# Fitting a nanobody to a DUF2653 family protein

A tyrosine on one strand of the target, a DUF2653 family protein from Heyndrickxia, leaves its backbone open to hydrogen bonding with a partner. Around it, strand, helix and loop residues form a site that mixes acidic and hydrophobic side chains. The binder is a nanobody (VHH) of 122 residues.

Target sequence: METLKLSEQDLINAVCMYVADQHYAYPENVMAVLTYDDDTGYGADVELNGRDLDPLTEPKLIQAIRKYLEEAYSIDPFAVSIRLEIEDQDGMVAYVD

Starting nanobody: QVQLQESGGGLVQPGGSLRLSCAASGFTIRQSYLSWVRQAPGEGREWVSDIRGFSGKTYYADSVKGRFTIARDNVKNTLYLLMDSLKSDDTAVYYCARNFGIGRKVGGFVYWGQGTQVTVSS

The predicted pose of the binder on its target:
Amino acid sequence: METLKLSEQDLINAVCMYVADQHYAYPENVMAVLTYDDDTGYGADVELNGRDLDPLTEPKLIQAIRKYLEEAYSIDPFAVSIRLEIEDQDGMVAYVD
Amino acid sequence: QVQLQESGGGLVQPGGSLRLSCAASGFTIRQSYLSWVRQAPGEGREWVSDIRGFSGKTYYADSVKGRFTIARDNVKNTLYLLMDSLKSDDTAVYYCARNFGIGRKVGGFVYWGQGTQVTVSS
């Protein structure tokens, strides 16, 4: 399988869809900011209808990406590896192998 | 591509005012952490202000509270710093900078503009 690169917007969309599903809401009502911390790794700060929710931890961010790959790309989410990166030109991205 | 371009700097007398702008491209400023940071001659970089969250909560360094106002225009994807009651200590290059964390420390910023010079002289 060729490497797929998910853009920063792809990652934001994945988070919004994941959170919306968890709260029985629409993705367009979720706002997300991708985060990174040296101690806790990758994640996302999230709001639903203007209300702050618990942040996504890296395991949950990866879970959101796996669900997004299945729904948006028809990829078996357990047949791939996911690697998150912060790039000089492209922001936070994911490589899917 | 992520790009940040500051403008609006200049020479101003103490007590004067300036408005700085930072045009962002390659990402959406509402869905990111974007801050103003300054560097005075011969000094390290100092965080000044940021605006966060979808409601637009604002945060300021103690040194600028009550004098500076951060604002953002999500349609133009542009961050502003309105500076009033300027003092000689405000003389610096002002950068807009993007990070991926909540920290105010300069070391957490990943993307930087080229900066705009503000000079406050009597």

All structures and outcomes here come from computational prediction, and none is measured. Residues are numbered sequentially along each chain, without an antibody numbering scheme.

In the starting model, the binder's CDR1 lies against target I12, M31, V33 and D45, while CDR2 reaches target M31, E47 and D52. CDR3 meets target E8, the strand carrying that tyrosine, Y36, and the stretch from I86 to M92. Each trial mutates the best design so far, called the reference, and is compared with it.

## Trial 1: G107->S

Q: What does serine do in place of this CDR3 glycine?

A: The predicted effect of G107->S is positive, and the variant becomes the reference. Neither residue keeps a consistent contact with the target, so contacts do not explain the gain. Serine may restrict the loop's flexibility.

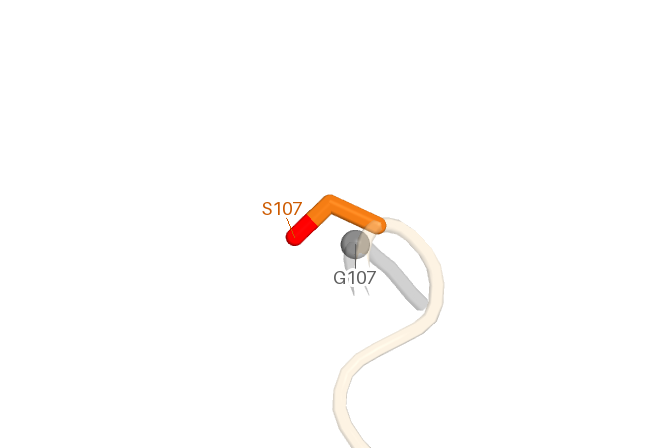
G107->S, with no target residue near enough to draw; close-ups show the old side chain in gray, the new in orange and target residues in blue. Only one of the repeated predictions is pictured each time, with dashes for its possible hydrogen bonds; the discussion ignores those that don't recur across predictions.

## Trial 2: R98->L

Q: How does leucine compare with arginine at this CDR3 position?

A: R98->L scores far below the reference. Binder R98 forms a salt bridge with E8 on a target helix. Leucine has no charge to offer that glutamate, which may be why the nanobody can no longer be placed reliably.

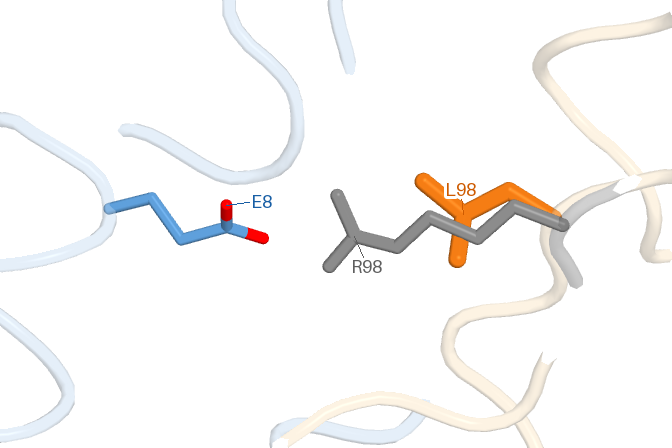
R98->L beside target E8.

## Trial 3: Q31->P and F54->P

Q: What happens with prolines in both CDR1 and CDR2?

A: Together, Q31->P and F54->P are predicted to be very harmful. In the reference, binder Q31 rests against target I12 and M31. Binder F54 touches target M31, E47 and G50, and its backbone hydrogen-bonds to E47. The variant has no dependable arrangement on the target. Proline constrains the backbone and lacks an amide hydrogen, so either mutation could be responsible.

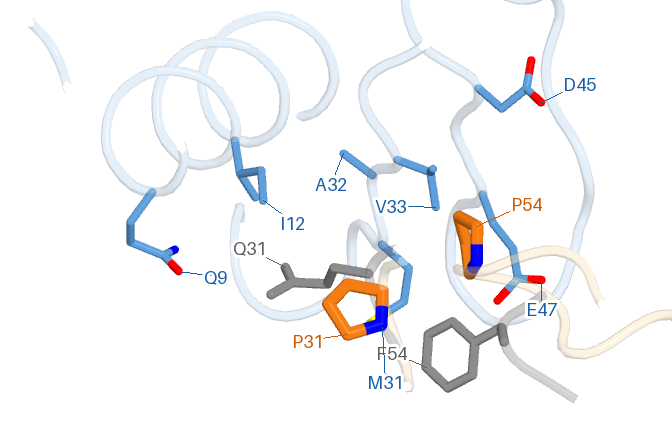
Q31->P and F54->P among target residues including I12, M31 and E47.

## Trial 4: G53->K

Q: What follows when a CDR2 glycine becomes lysine?

A: G53->K comes out behind in the prediction. Binder G53 only grazes target E47, and with lysine the binding geometry is uncertain. A positive charge looks suited to this acidic area, but the loop may need glycine's small size or backbone freedom.

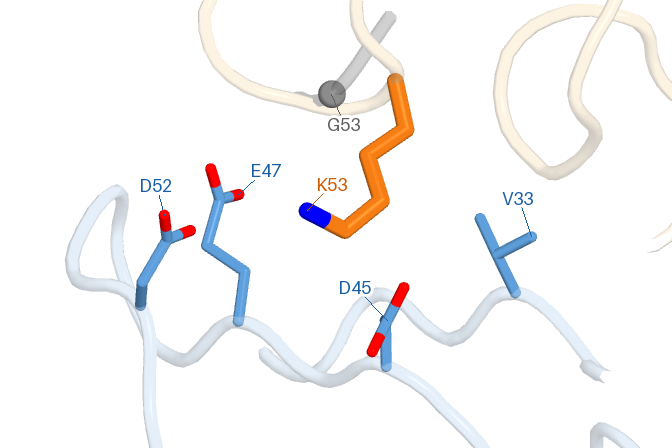
G53->K near target V33, D45, E47 and D52.

## Trial 5: Y111->T

Q: How does the design respond to threonine at the end of CDR3?

A: Y111->T has a negative predicted effect. Binder Y111 lies against target D88 and G91 and hydrogen-bonds to the backbone of E87 and G91. The model cannot settle on a placement for the variant. Threonine retains a hydroxyl but is probably too short to reach the same target loop.

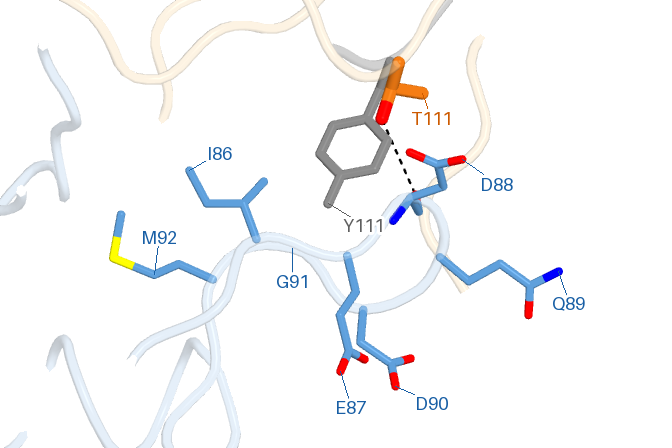
Y111->T beside the target stretch from I86 to M92.

## Trial 6: Q31->R

Q: What does arginine do in place of the CDR1 glutamine?

A: Q31->R falls far behind in the prediction. Binder Q31 sits against target I12 and M31, whereas the arginine variant yields no trustworthy complex. A long, charged side chain may be hard to accommodate beside these hydrophobic residues.

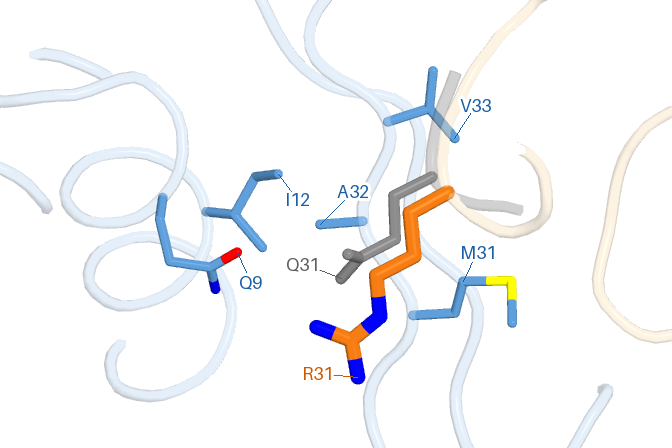
Q31->R with target Q9, I12, M31, A32 and V33.

## Trial 7: Q31->N

Q: What does asparagine do at the same position?

A: Q31->N scores far above the reference and replaces it. Binder N31 keeps the contact with target I12, gives up the one with M31, and gains a hydrogen bond to the backbone of target A32. Asparagine is one methylene shorter than glutamine, which seems to put its amide at the right distance from that strand.

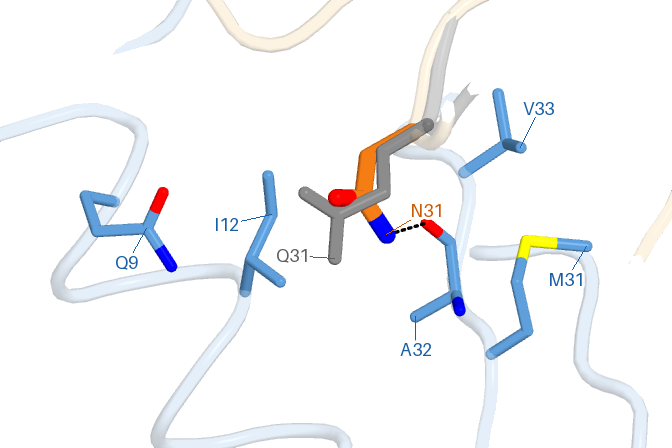
Q31->N with target Q9, I12, M31, A32 and V33.

## Trial 8: F100->L

Q: How does leucine compare with this CDR3 phenylalanine?

A: The predicted effect of F100->L is strongly negative. Binder F100 nestles among target T35, Y36, I86 and M92, and its backbone hydrogen-bonds to that of Y36. With leucine, the nanobody's position is unresolved. Hydrophobicity alone appears insufficient here, and the broad, flat ring probably matters.

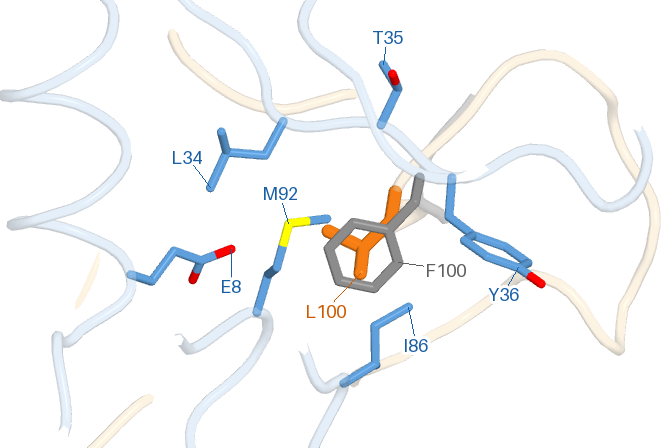
F100->L among target residues including T35, Y36, I86 and M92.

## Trial 9: G53->K

Q: How does this lysine fare with binder N31 in place?

A: G53->K is now predicted to be very harmful. Glycine only brushes target M31 and E47, while lysine contacts target D52 and forms a salt bridge with it. Meanwhile, binder F54 picks up contacts with target A32, V33 and V46 and loses its backbone hydrogen bond to E47. The rearrangement of CDR2 apparently costs more than the new charge pair returns.

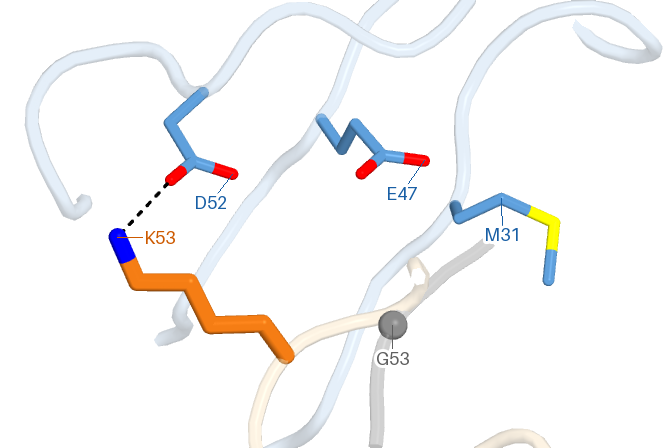
G53->K near target M31, E47 and D52.

## Trial 10: F100->Y

Q: What happens when the ring of binder F100 carries a hydroxyl?

A: F100->Y scores far below the reference. Tyrosine preserves phenylalanine's contacts, touches target G91, and adds hydrogen bonds to target E8 and the backbone of M92. These contacts do not account for the loss. Burying the hydroxyl may be costly, or it may interfere with the pairing of target E8 and binder R98.

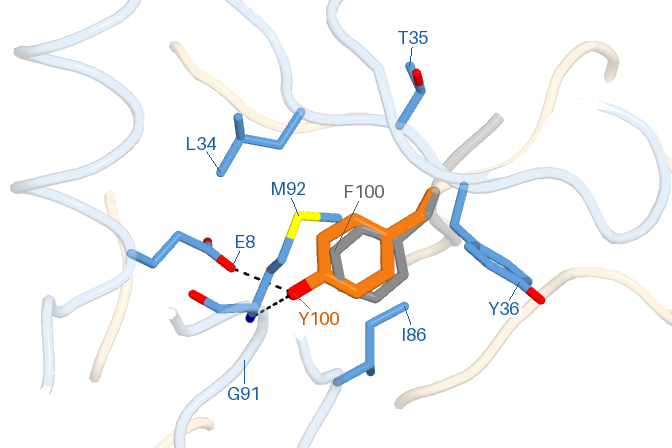
F100->Y among target residues including E8, Y36, G91 and M92.

## Trial 11: F54->L

Q: What comes of exchanging the CDR2 phenylalanine for leucine?

A: F54->L is predicted to be harmful. Both residues lean on target M31 and hydrogen-bond through their backbone to target E47, so the contacts offer no explanation. Leucine's branched shape may fit this surface less well.

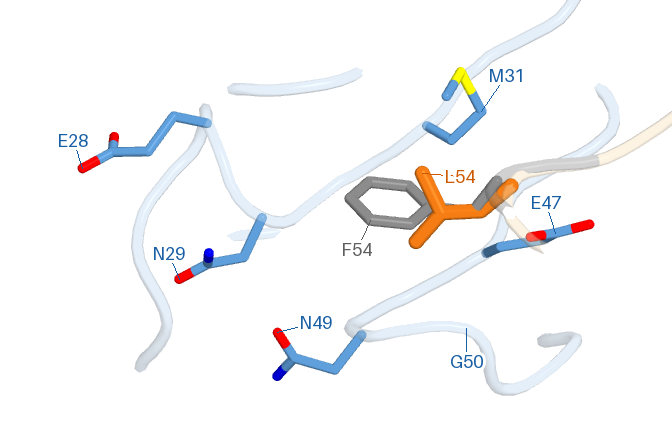
F54->L near target residues including M31, E47 and G50.

## Trial 12: N31->Y and R98->I

Q: How do a CDR1 tyrosine and a CDR3 isoleucine act together?

A: N31->Y with R98->I comes out far behind in the prediction. The mutations remove the amide that bonds to the backbone of target A32 and the charge that pairs with target E8, and no reliable complex emerges. Either loss could matter, and this trial cannot separate them.

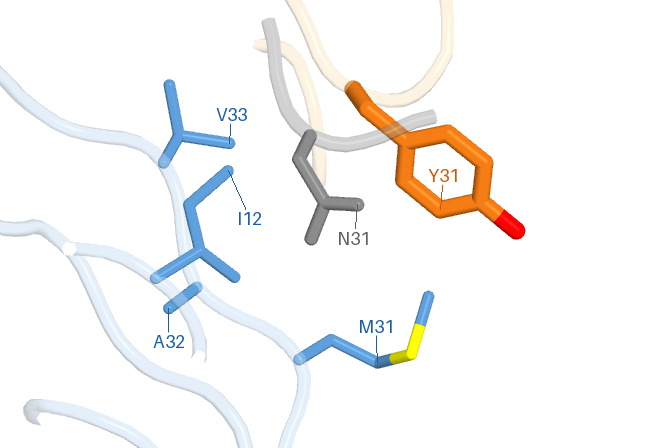
N31->Y with target I12, M31, A32 and V33.

## Trial 13: N31->L

Q: How does leucine compare with the CDR1 asparagine?

A: N31->L has a strongly negative predicted effect. Binder N31 touches target I12 and bonds to the backbone of A32, while the variant's placement is too doubtful to interpret. Leucine is similar in shape but has no polar group, which suggests that the position favors a short amide.

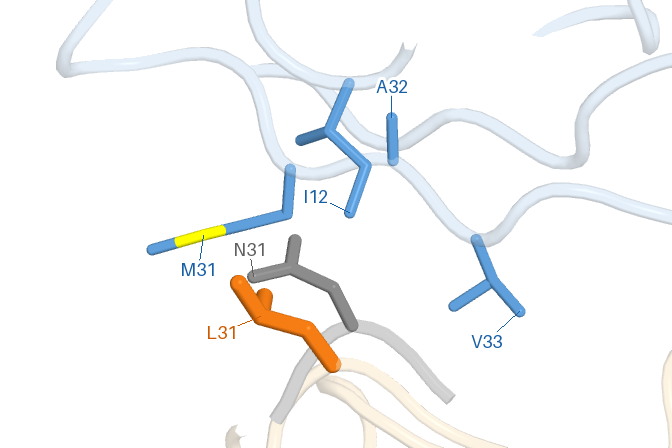
N31->L with target I12, M31, A32 and V33.

## Trial 14: S32->A and V106->I

Q: What is the effect of alanine in CDR1 combined with isoleucine in CDR3?

A: The pair S32->A and V106->I is predicted to be helpful, and both enter the reference. Binder residue 32 only skims target V33 before and after, and binder residue 106 makes no lasting target contact in either form. The gain may arise within the nanobody, but contacts leave it unexplained and neither mutation can be credited alone.

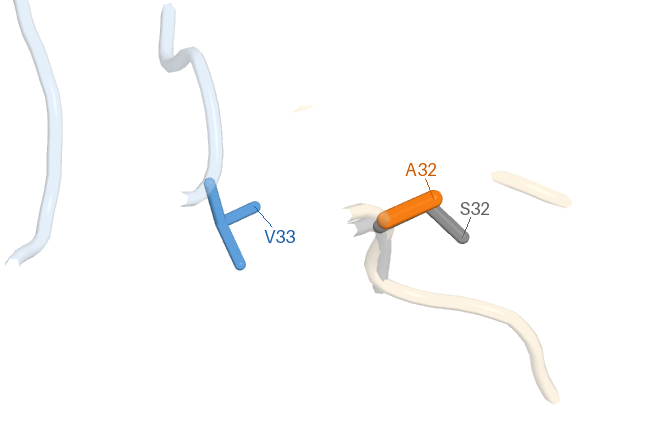
S32->A beside target V33.

## Trial 15: Y111->Q

Q: What does glutamine do at the end of CDR3?

A: Y111->Q scores far below the reference. Tyrosine's hydrogen bonds to the backbone of target E87 and G91 disappear, along with its packing against D88 and G91. Glutamine bonds to the backbone of target D88 instead, and binder F100 gains a contact with target G91. Taken with the threonine result, this suggests that a polar group cannot stand in for the whole tyrosine.

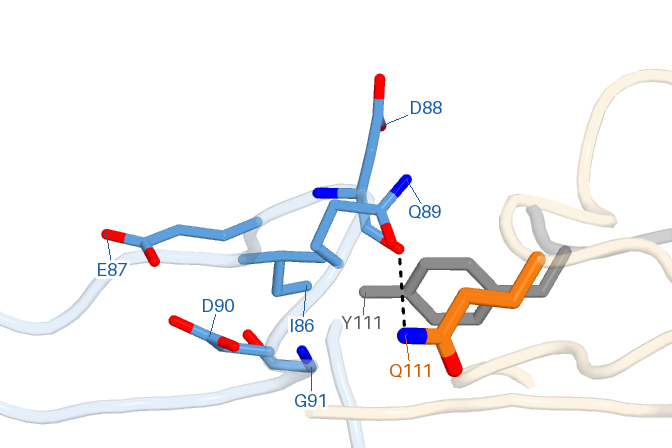
Y111->Q beside the target stretch from I86 to G91.

## Trial 16: R98->Y

Q: What happens when tyrosine replaces binder R98 in CDR3?

A: The prediction puts R98->Y far behind. Tyrosine cannot reproduce the salt bridge to target E8, and the model finds no convincing way to seat the variant. As with leucine, the missing positive charge is a likely cause.

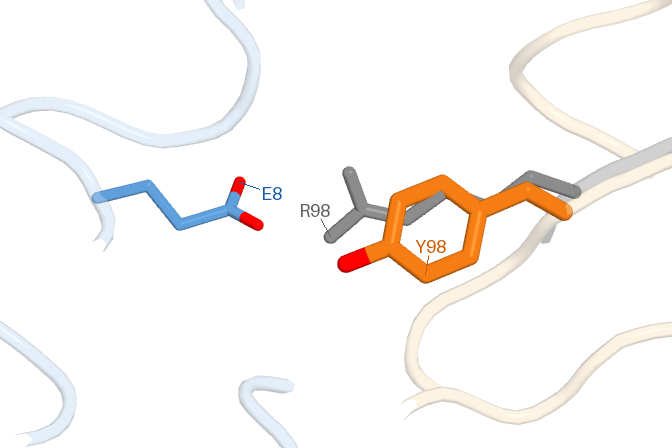
R98->Y beside target E8, with the variant laid onto the earlier design's pose.

## Trial 17: R30->K

Q: How does lysine compare with arginine in CDR1?

A: The predicted effect of R30->K is negative. Both side chains lie against target M31. Elsewhere, binder I102 gains contacts with target T35 and D37, and binder K105 forms a salt bridge with D37. The added contacts leave the decline unexplained, though arginine's flat end group may suit the methionine better.

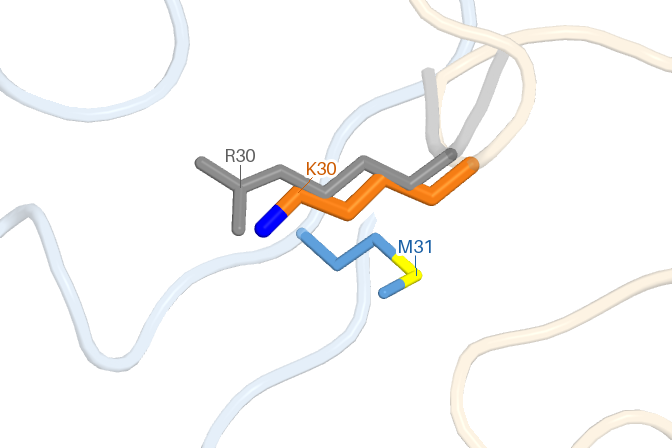
R30->K beside target M31.

## Trial 18: F54->S

Q: What does serine do in place of the CDR2 phenylalanine?

A: F54->S comes out ahead in the prediction and gives the new reference. The ring's contacts with target M31 and G50 are lost. Serine keeps the backbone hydrogen bond to target E47 and also bonds to it through its hydroxyl. Engaging this glutamate seems more valuable than covering the methionine.

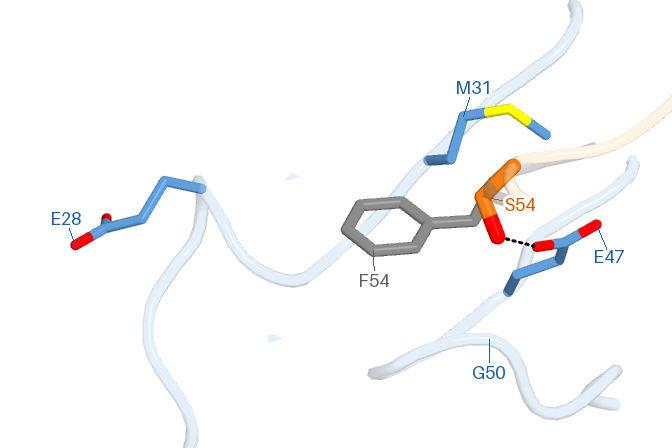
F54->S with target E28, M31, E47 and G50.

## Trial 19: S54->I

Q: What does isoleucine do in place of that serine?

A: S54->I is predicted to be very harmful. Isoleucine restores contact with target M31 and retains the backbone hydrogen bond to target E47, but the side-chain bond is gone. Like the leucine result, this suggests that a branched hydrophobic residue is a poor match here.

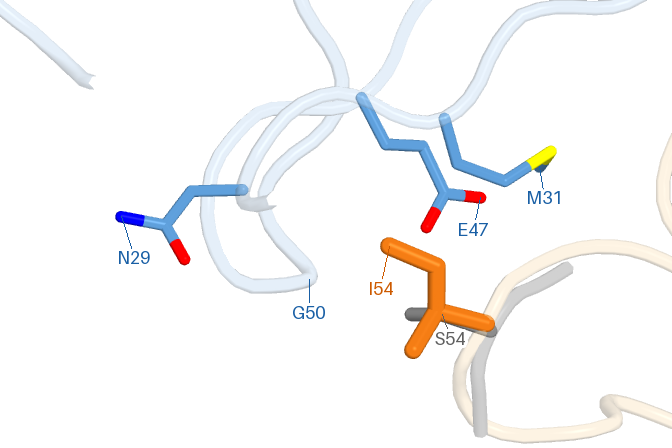
S54->I with target N29, M31, E47 and G50.

## The final design: Q31->N, S32->A, F54->S, V106->I and G107->S

The best design overall is the reference from trial 18. It scores far above the starting nanobody, and its interface is predicted with confidence.

Final nanobody: QVQLQESGGGLVQPGGSLRLSCAASGFTIRNAYLSWVRQAPGEGREWVSDIRGSSGKTYYADSVKGRFTIARDNVKNTLYLLMDSLKSDDTAVYYCARNFGIGRKISGFVYWGQGTQVTVSS

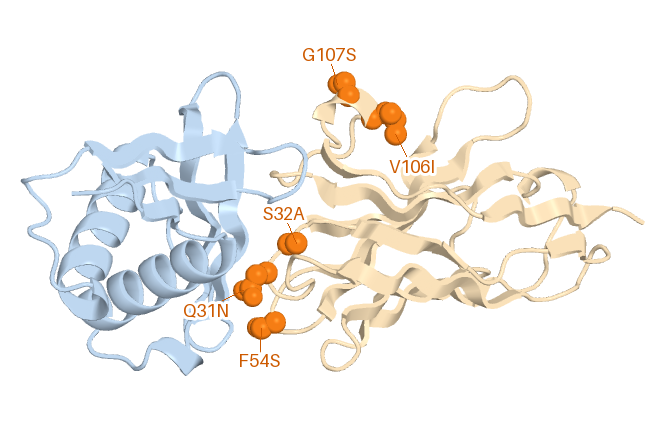
The whole final complex, with the target in pale blue, the binder in pale orange and the side chains that differ from the start as orange spheres.

## What this target wants from a binder

In CDR3, the predictions favor a positively charged R98 opposite target E8, an unsubstituted aromatic ring at F100 against target T35, Y36, I86 and M92, and Y111 along the target loop at E87 to G91.

In the other loops they favor short polar side chains: binder N31 for the backbone of target A32, and binder S54 for target E47. Binder R30 and G53 are both preferred to lysine. Binder S107 and the pair A32 and I106 are predicted to help with little or no target contact. Binder Q1 and V2 engage target Q89, and binder Y33 meets target V33 and D45, but these positions remain untested.

The predictions argue against uncharged replacements for binder R98, leucine or tyrosine at 100, and smaller polar residues at 111. They also disfavor arginine or leucine at binder position 31 and branched hydrophobic residues at 54. Extra contacts alone do not ensure better predicted binding, and the modelled gains at contact positions come from shorter side chains that hydrogen-bond to a nearby target group.